User: The target is a plasmid stabilization protein from the Bacteroidota/Chlorobiota group.

Target sequence: MKIQLTKTFIDRLNKLVDFIAEDKPTTARKFKVDILNRINKLNKMYYRNRKSIHFNDDNIRELIFKGFKIIYKVYLKEKKIVIFAILKYEENVS

Starting binder: MSLIEQYYDALKKFKETAAADIPDKVKEELLDKYQFLMLQLVLPIQHEIDGGGDEYDLGAAMKTRQKLAKVKKPEEKIKILEEAIAELEAQQ

Structure prediction before any mutation:
């Protein structure tokens, strides 16, 4: 499976990283690396995360990582996964 | 400065830092910084080679990251980082 990131996702991730880096540059680099490593695991486990409640599409999935919701779509025919959103995840009991 | 030129600049600084007579903690921090800069550049370089567009392919960046994670010596990291940029340039 090919993993692709949209420009919107990259821009939001970079803004989060830049915010952390103002005081903690090493922590910010580790955060970006950890996010991308978690996303790369989707290459083999892309349906194990929950369906997105924000979309009426079973191929749109959410993964929760380090207080963020990362939203992606699986394109089985094209053998690719597109990561298109990252949102701050509030810890609410569903 | 082009993205490829920025990569080679960071690679040069990585090599200079690895050879420098400076405290180990300062050396490790600078090496991590330059390695991170080069890894950050792989994604947009691949995107330019792919002709632009909305989607950025993560493959080359993660392949390079995974190789770097398996080695600790700066000399071995340099070979991996040189191979990464050479593979990107070969696609042009």
């Amino acid at each position: 499976m090919k993993i692709q990131l949209t420009k919107t996702f990259i821009d939001r991730l970079n803004k989060l990283v830049d915010f952390i880096a103002e005081d903690k540059p090493t922590t910010a680099r580790k955060f970006k690396v950890d996010i991308l490593n978690r996303i790369n695991k989707l290459n083999k486990m892309y349906y194990r995360n929950r369906k997105s409640i924000h979309f009426n599409d079973d191929n749109i999935r959410e993964l929760i990582f380090k207080g963020f919701k990362i939203i992606y779509k699986v394109y089985l025919k094209e053998k690719k996964i597109v990561i298109f959103a990252i949102l701050k995840y509030e810890e609410n009991v569903s | 400065m082009s993205l490829i030129e920025q990569y080679y600049d960071a690679l040069k600084k990585f090599k200079e830092t690895a050879a420098a007579d400076i405290p180990d903690k300062v050396k490790e921090e600078l090496l991590d910084k330059y390695q991170f800069l080069m890894l950050q550049l792989v994604l947009p370089i691949q995107h330019e080679i792919d002709g632009g567009g909305d989607e950025y392919d993560l493959g080359a960046a993660m392949k390079t990251r995974q190789k770097l994670a398996k080695v600790k010596k700066p000399e071995e990291k340099i070979k991996i980082l040189e191979e990464a940029i050479a593979e990107l340039e070969a696609q042009q």

Reply: All structures and outcomes here are a model's predictions, plausible but unverified by measurement.

User: Would swapping the binder's Leu58 to Met strengthen its grip on the target?

Reply: No, it weakens the predicted grip. In helix 3, Leu58 makes a backbone hydrogen bond with target Ile3 and nestles against Ile3 and Leu5. Met keeps all this and also reaches target Ile39 and Asn40, so the contacts don't explain the loss.

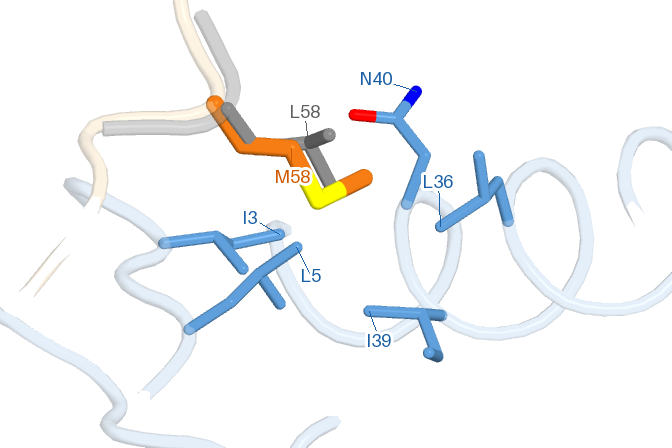
Leu58 to Met, with the old side chain gray, the new one orange, and target Ile3, Leu5, Leu36, Ile39 and Asn40 blue. Throughout, dashed lines are the polar contacts of just the one model drawn; the text counts only contacts that most of the models share.

User: Is the Lys33 to Gln mutant a poorer binder than the current lead?

Reply: Yes, it is predicted to be poorer. Lys33, in helix 2, has no lasting contact with the target. The mutant cannot be placed on the target reliably, leaving the cause unclear.

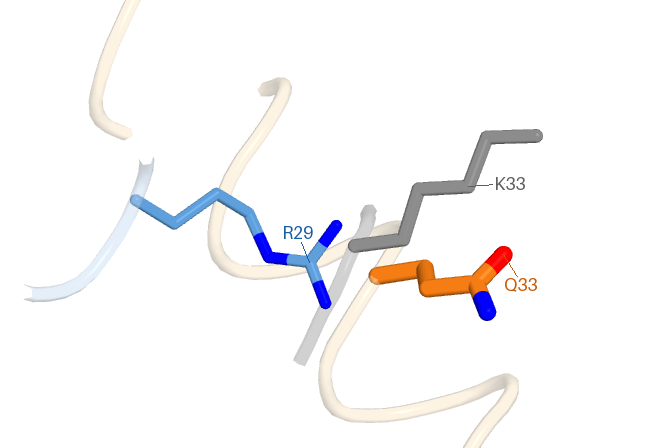
Lys33 to Gln, with target Arg29.

User: Tell me plainly whether Asp57 to His helps or harms binding.

Reply: It harms predicted binding badly. Asp57, on the binder's strand, lies against target Lys2 and forms a salt bridge with it. Losing the negative charge may matter, but the mutant's position on the target is too uncertain to tell.

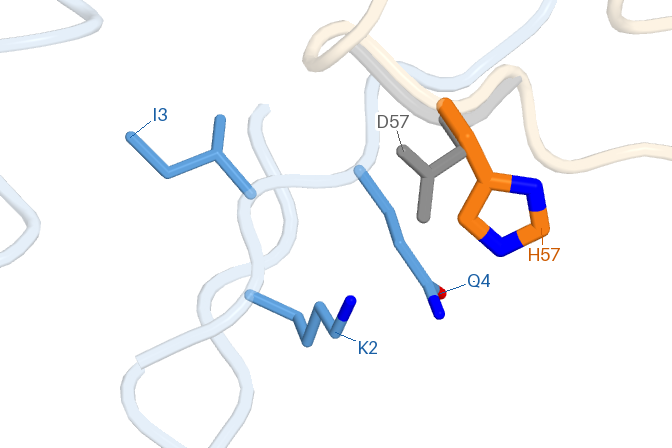
Asp57 to His, with target Lys2, Ile3 and Gln4.

User: Would Arg65 to Gln strengthen the grip?

Reply: Yes, it greatly strengthens modelled binding, and this mutant becomes the current lead. Arg65, in helix 3, rests on target Val33, while Gln only grazes Val33 and Asn37. Elsewhere, binder Glu29 and Asp32 gain salt bridges to target Arg29, and Glu29 hydrogen-bonds to target Thr26. Removing a long, positive side chain may let the binder settle better against this positively charged target helix.

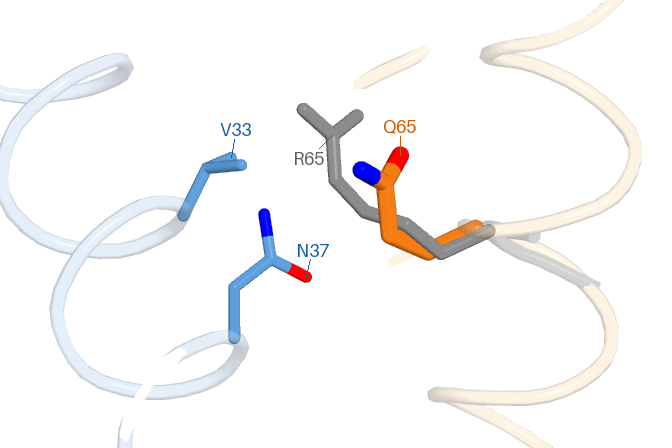
Arg65 to Gln, with target Val33 and Asn37.

User: Is the Gln40 to Ile mutant a poorer binder than the current lead?

Reply: Yes, far poorer in the prediction. Gln40, in helix 2, both leans on target Lys32 and hydrogen-bonds to it. Ile stays in contact but cannot make that bond. Binder Asp57 gains a salt bridge to target Lys2 and binder Gln65 settles against target Val33, yet neither compensates, suggesting that the polar link matters.

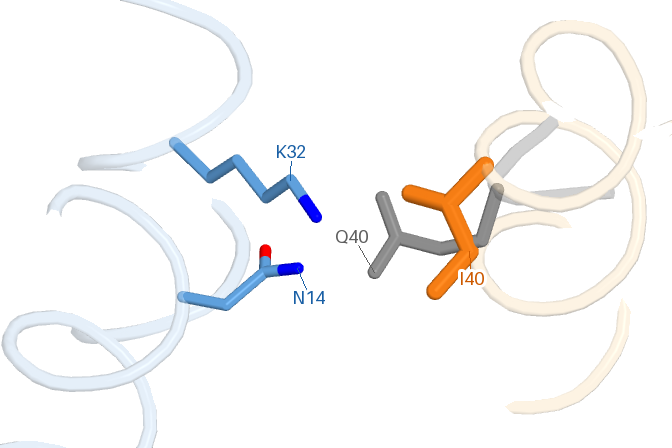
Gln40 to Ile, with target Asn14 and Lys32.

User: Does Lys33 to Gln help or harm when made on the current lead?

Reply: It harms computed binding severely. Both side chains merely brush target Arg29, but binder Phe36 loses its contact with target Val33. With setbacks in both backgrounds, Lys33 may support the interface indirectly.

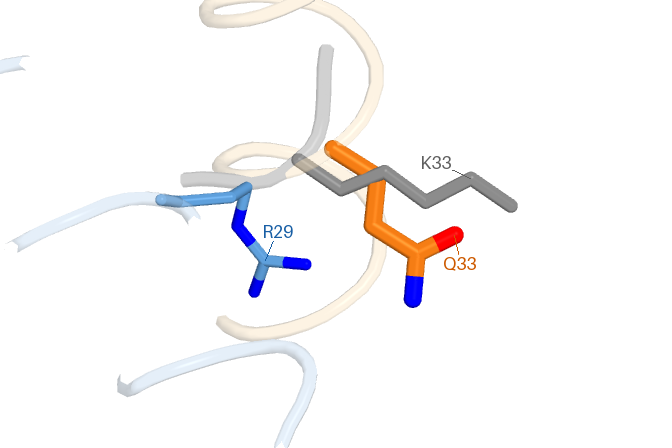
Lys33 to Gln, shown with target Arg29.

User: Would Thr64 to Val tighten the binder's hold?

Reply: Yes, the predicted hold is stronger, and the swap joins Gln65 in the current lead. Neither residue at this helix 3 position keeps contact with the target, so the interface offers no direct explanation. The effect may arise within the binder itself.

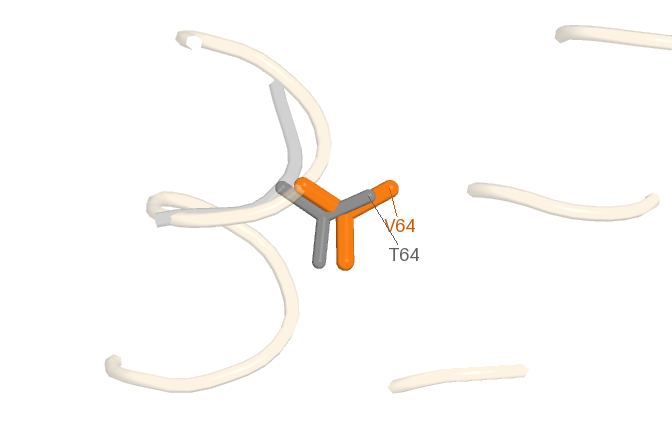
Thr64 to Val, with no target residue near enough to draw.

User: Is the Tyr56 to Trp mutant a poorer binder than that lead?

Reply: Yes, it is expected to be much poorer. Tyr56, on the strand, pairs its backbone with target Leu5 and lies against Lys7 and Ile10. Trp retains these contacts and adds packing with Leu5, but binder Asp54 loses its backbone hydrogen bond to target Lys7. The larger ring may displace the neighboring loop.

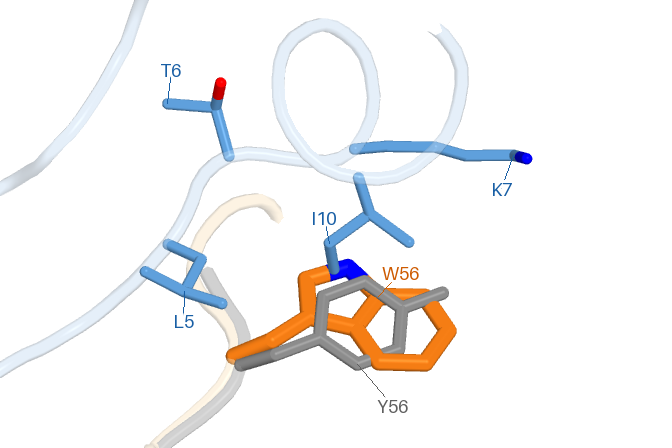
Tyr56 to Trp, with target Leu5, Thr6, Lys7 and Ile10.

User: Tell me whether Leu43 to Met helps or harms.

Reply: Neither, really, as modelled, so Leu stays. From helix 2, Leu43 touches target Ile10, and Met reaches Leu5 as well. Either hydrophobic side chain seems adequate for this nonpolar patch.

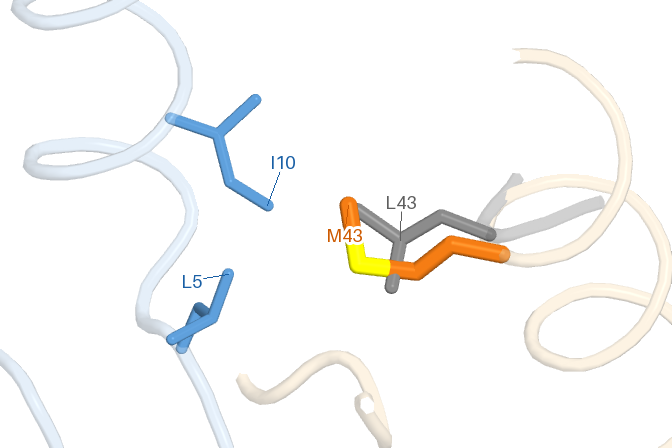
Leu43 to Met, with target Leu5 and Ile10.

User: Would Gln40 to Glu strengthen the grip?

Reply: No, predicted binding stays roughly where it was, and the lead keeps Gln. Glu still lies against target Lys32, with a salt bridge replacing the hydrogen bond. Taken with the Ile mutant, this suggests that the lysine needs a polar partner, charged or not.

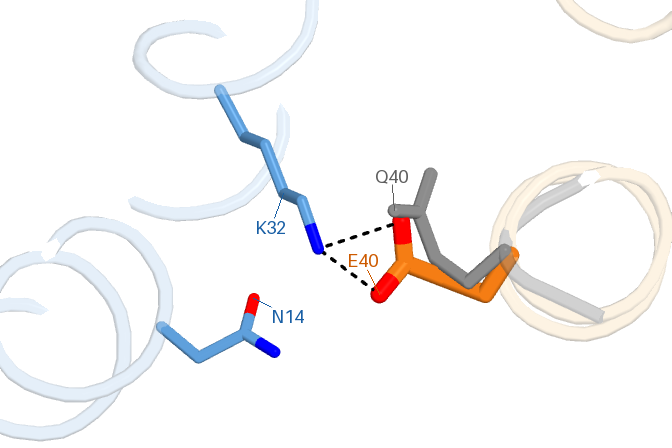
Gln40 to Glu, with target Asn14 and Lys32.

User: Is the Ala61 to Leu mutant a poorer binder?

Reply: No, it is computed to be equivalent, and is not carried forward. Ala61, in helix 3, has no persistent target contact, whereas Leu skims target Leu36. Binder Leu58 gains contact with target Leu36, Ile39 and Asn40, but binder Leu43, Glu55 and Asp57 lose their packing against target Ile10, Val82 and Lys2, respectively. The gains and losses may cancel.

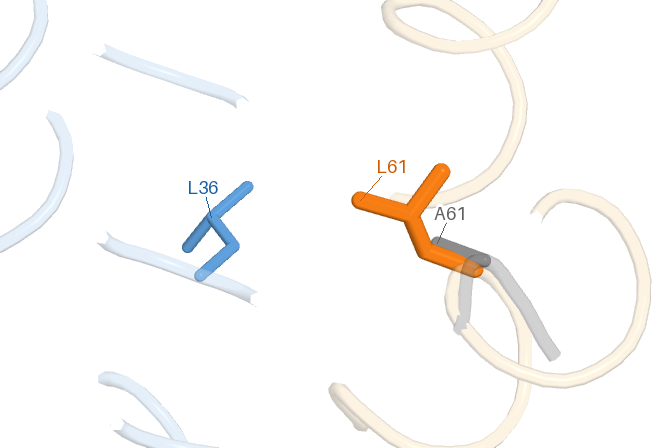
Ala61 to Leu, with target Leu36.

User: Does Gln6 to Arg help or harm?

Reply: Neither, by the prediction, and the lead is unchanged. This position sits in the binder's first helix, where neither side chain steadily engages the target, so the added charge probably has little to act on.

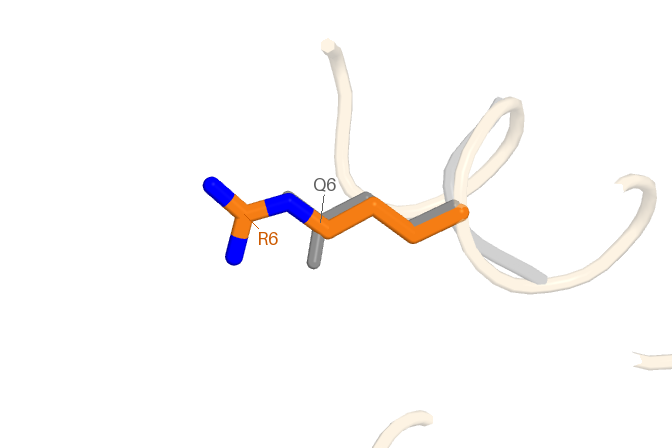
Gln6 to Arg, with no target residue close enough to show.

User: Would Met62 to Asp make the binder hold more firmly?

Reply: No, it sharply weakens the modelled hold. Met62, in helix 3, stretches across target Leu36, Asn37 and Asn40. Asp keeps only Asn40, adding a hydrogen bond to it, and binder Leu58 loses contact with target Leu5. A short, charged side chain seems a poor substitute for broad nonpolar coverage.

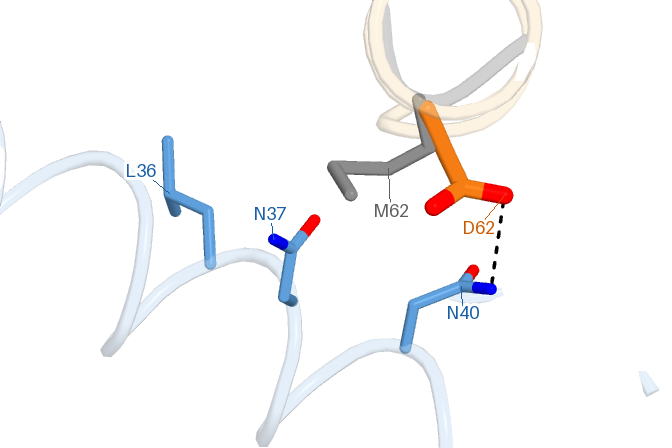
Met62 to Asp, with target Leu36, Asn37 and Asn40.

User: Is the Asp54 to Glu mutant poorer than the current lead?

Reply: No, its predicted binding is equivalent, and Asp remains. Both residues hydrogen-bond from the binder's loop to target Lys7, backbone to backbone, which probably explains why a longer side chain changes little.

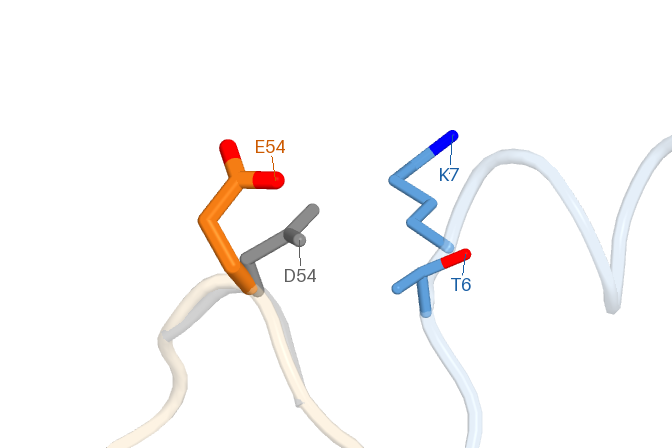
Asp54 to Glu, with target Thr6 and Lys7.

User: Tell me plainly whether Glu55 to Arg helps or harms.

Reply: Neither, really, in the model, so it is not adopted. Glu55, on the strand, sits against target Gln4 and Val82 and forms a salt bridge with Lys80. Arg preserves the packing but puts a positive charge near that lysine. Tolerating this reversal suggests that the bridge contributes little.

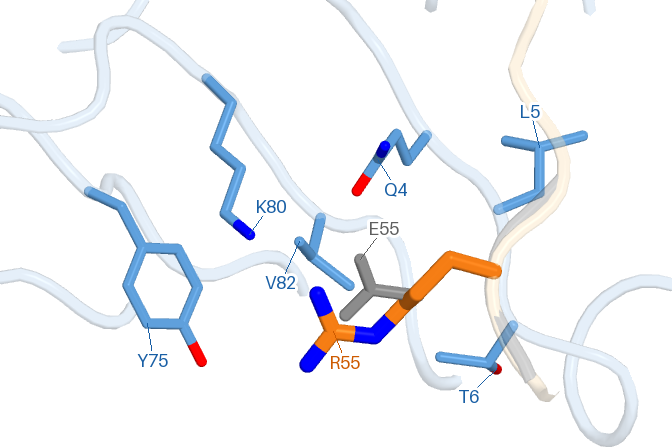
Glu55 to Arg, with target residues including Gln4, Lys80 and Val82.

User: Would Leu58 to Ile strengthen the grip?

Reply: No, the expected grip is about the same, and Leu is retained. Ile keeps the backbone bond to target Ile3 and the contacts with Ile3 and Leu5, adding Asn40. Since Met fares worse in the starting design, this site may prefer a branched hydrophobic side chain.

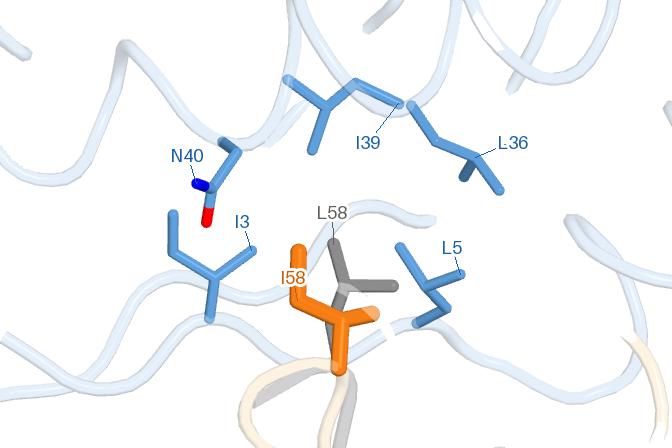
Leu58 to Ile, with target residues including Ile3, Leu5 and Asn40.

User: Is the Glu55 to Phe mutant a poorer binder?

Reply: No, it is modelled as equivalent, and Glu stays. Phe gives up the salt bridge to target Lys80, keeps contact with Gln4 and Val82, and adds Thr6. As with Arg, the negative charge appears dispensable.

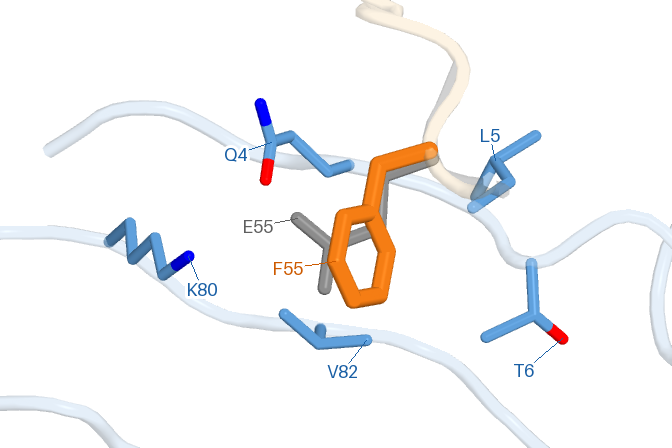
Glu55 to Phe, with target Gln4, Leu5, Thr6, Lys80 and Val82.

User: Which design is best overall?

Reply: The one carrying Arg65 to Gln and Thr64 to Val. It is predicted to bind far better than the start, with a confidently modelled interface.

Final binder: MSLIEQYYDALKKFKETAAADIPDKVKEELLDKYQFLMLQLVLPIQHEIDGGGDEYDLGAAMKVQQKLAKVKKPEEKIKILEEAIAELEAQQ

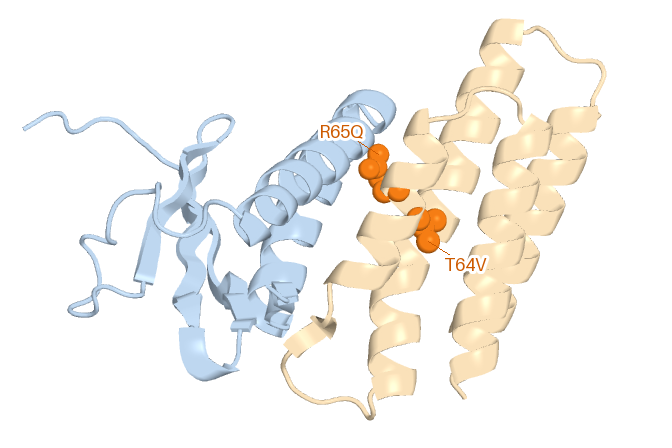
The final complex, with the target pale blue, the binder pale orange, and the changed side chains, Val64 and Gln65, as orange spheres.

User: What does this target want from a binder?

Reply: The predictions favor backbone pairing along the target's strand and just beyond it, with binder Leu58, Tyr56 and Asp54 bonding to target Ile3, Leu5 and Lys7. They favor Leu or Ile at binder position 58, Tyr at 56, and Asp at 57 beside target Lys2. Position 54 accepts Asp or Glu, and 55 accepts Glu, Arg or Phe.

Against the target's helices, they favor nonpolar coverage: binder Leu43 or Met43 on Ile10, and binder Met62 across Leu36, Asn37 and Asn40. Binder position 40 suits Gln or Glu as a partner for target Lys32. Binder Phe36 covers target Arg29, Lys32 and Val33, and binder Asp32 pairs with that arginine, though neither is tested by a swap. The binder also fares better with Gln at 65, Val at 64 and Lys at 33, the latter two with little or no direct contact.

The predictions argue against Arg at 65, Gln at 33, Ile at 40, Trp at 56, His at 57, Met at 58 and Asp at 62. Extra contacts alone do not ensure stronger predicted binding, especially when they cost an existing hydrogen bond or nonpolar packing.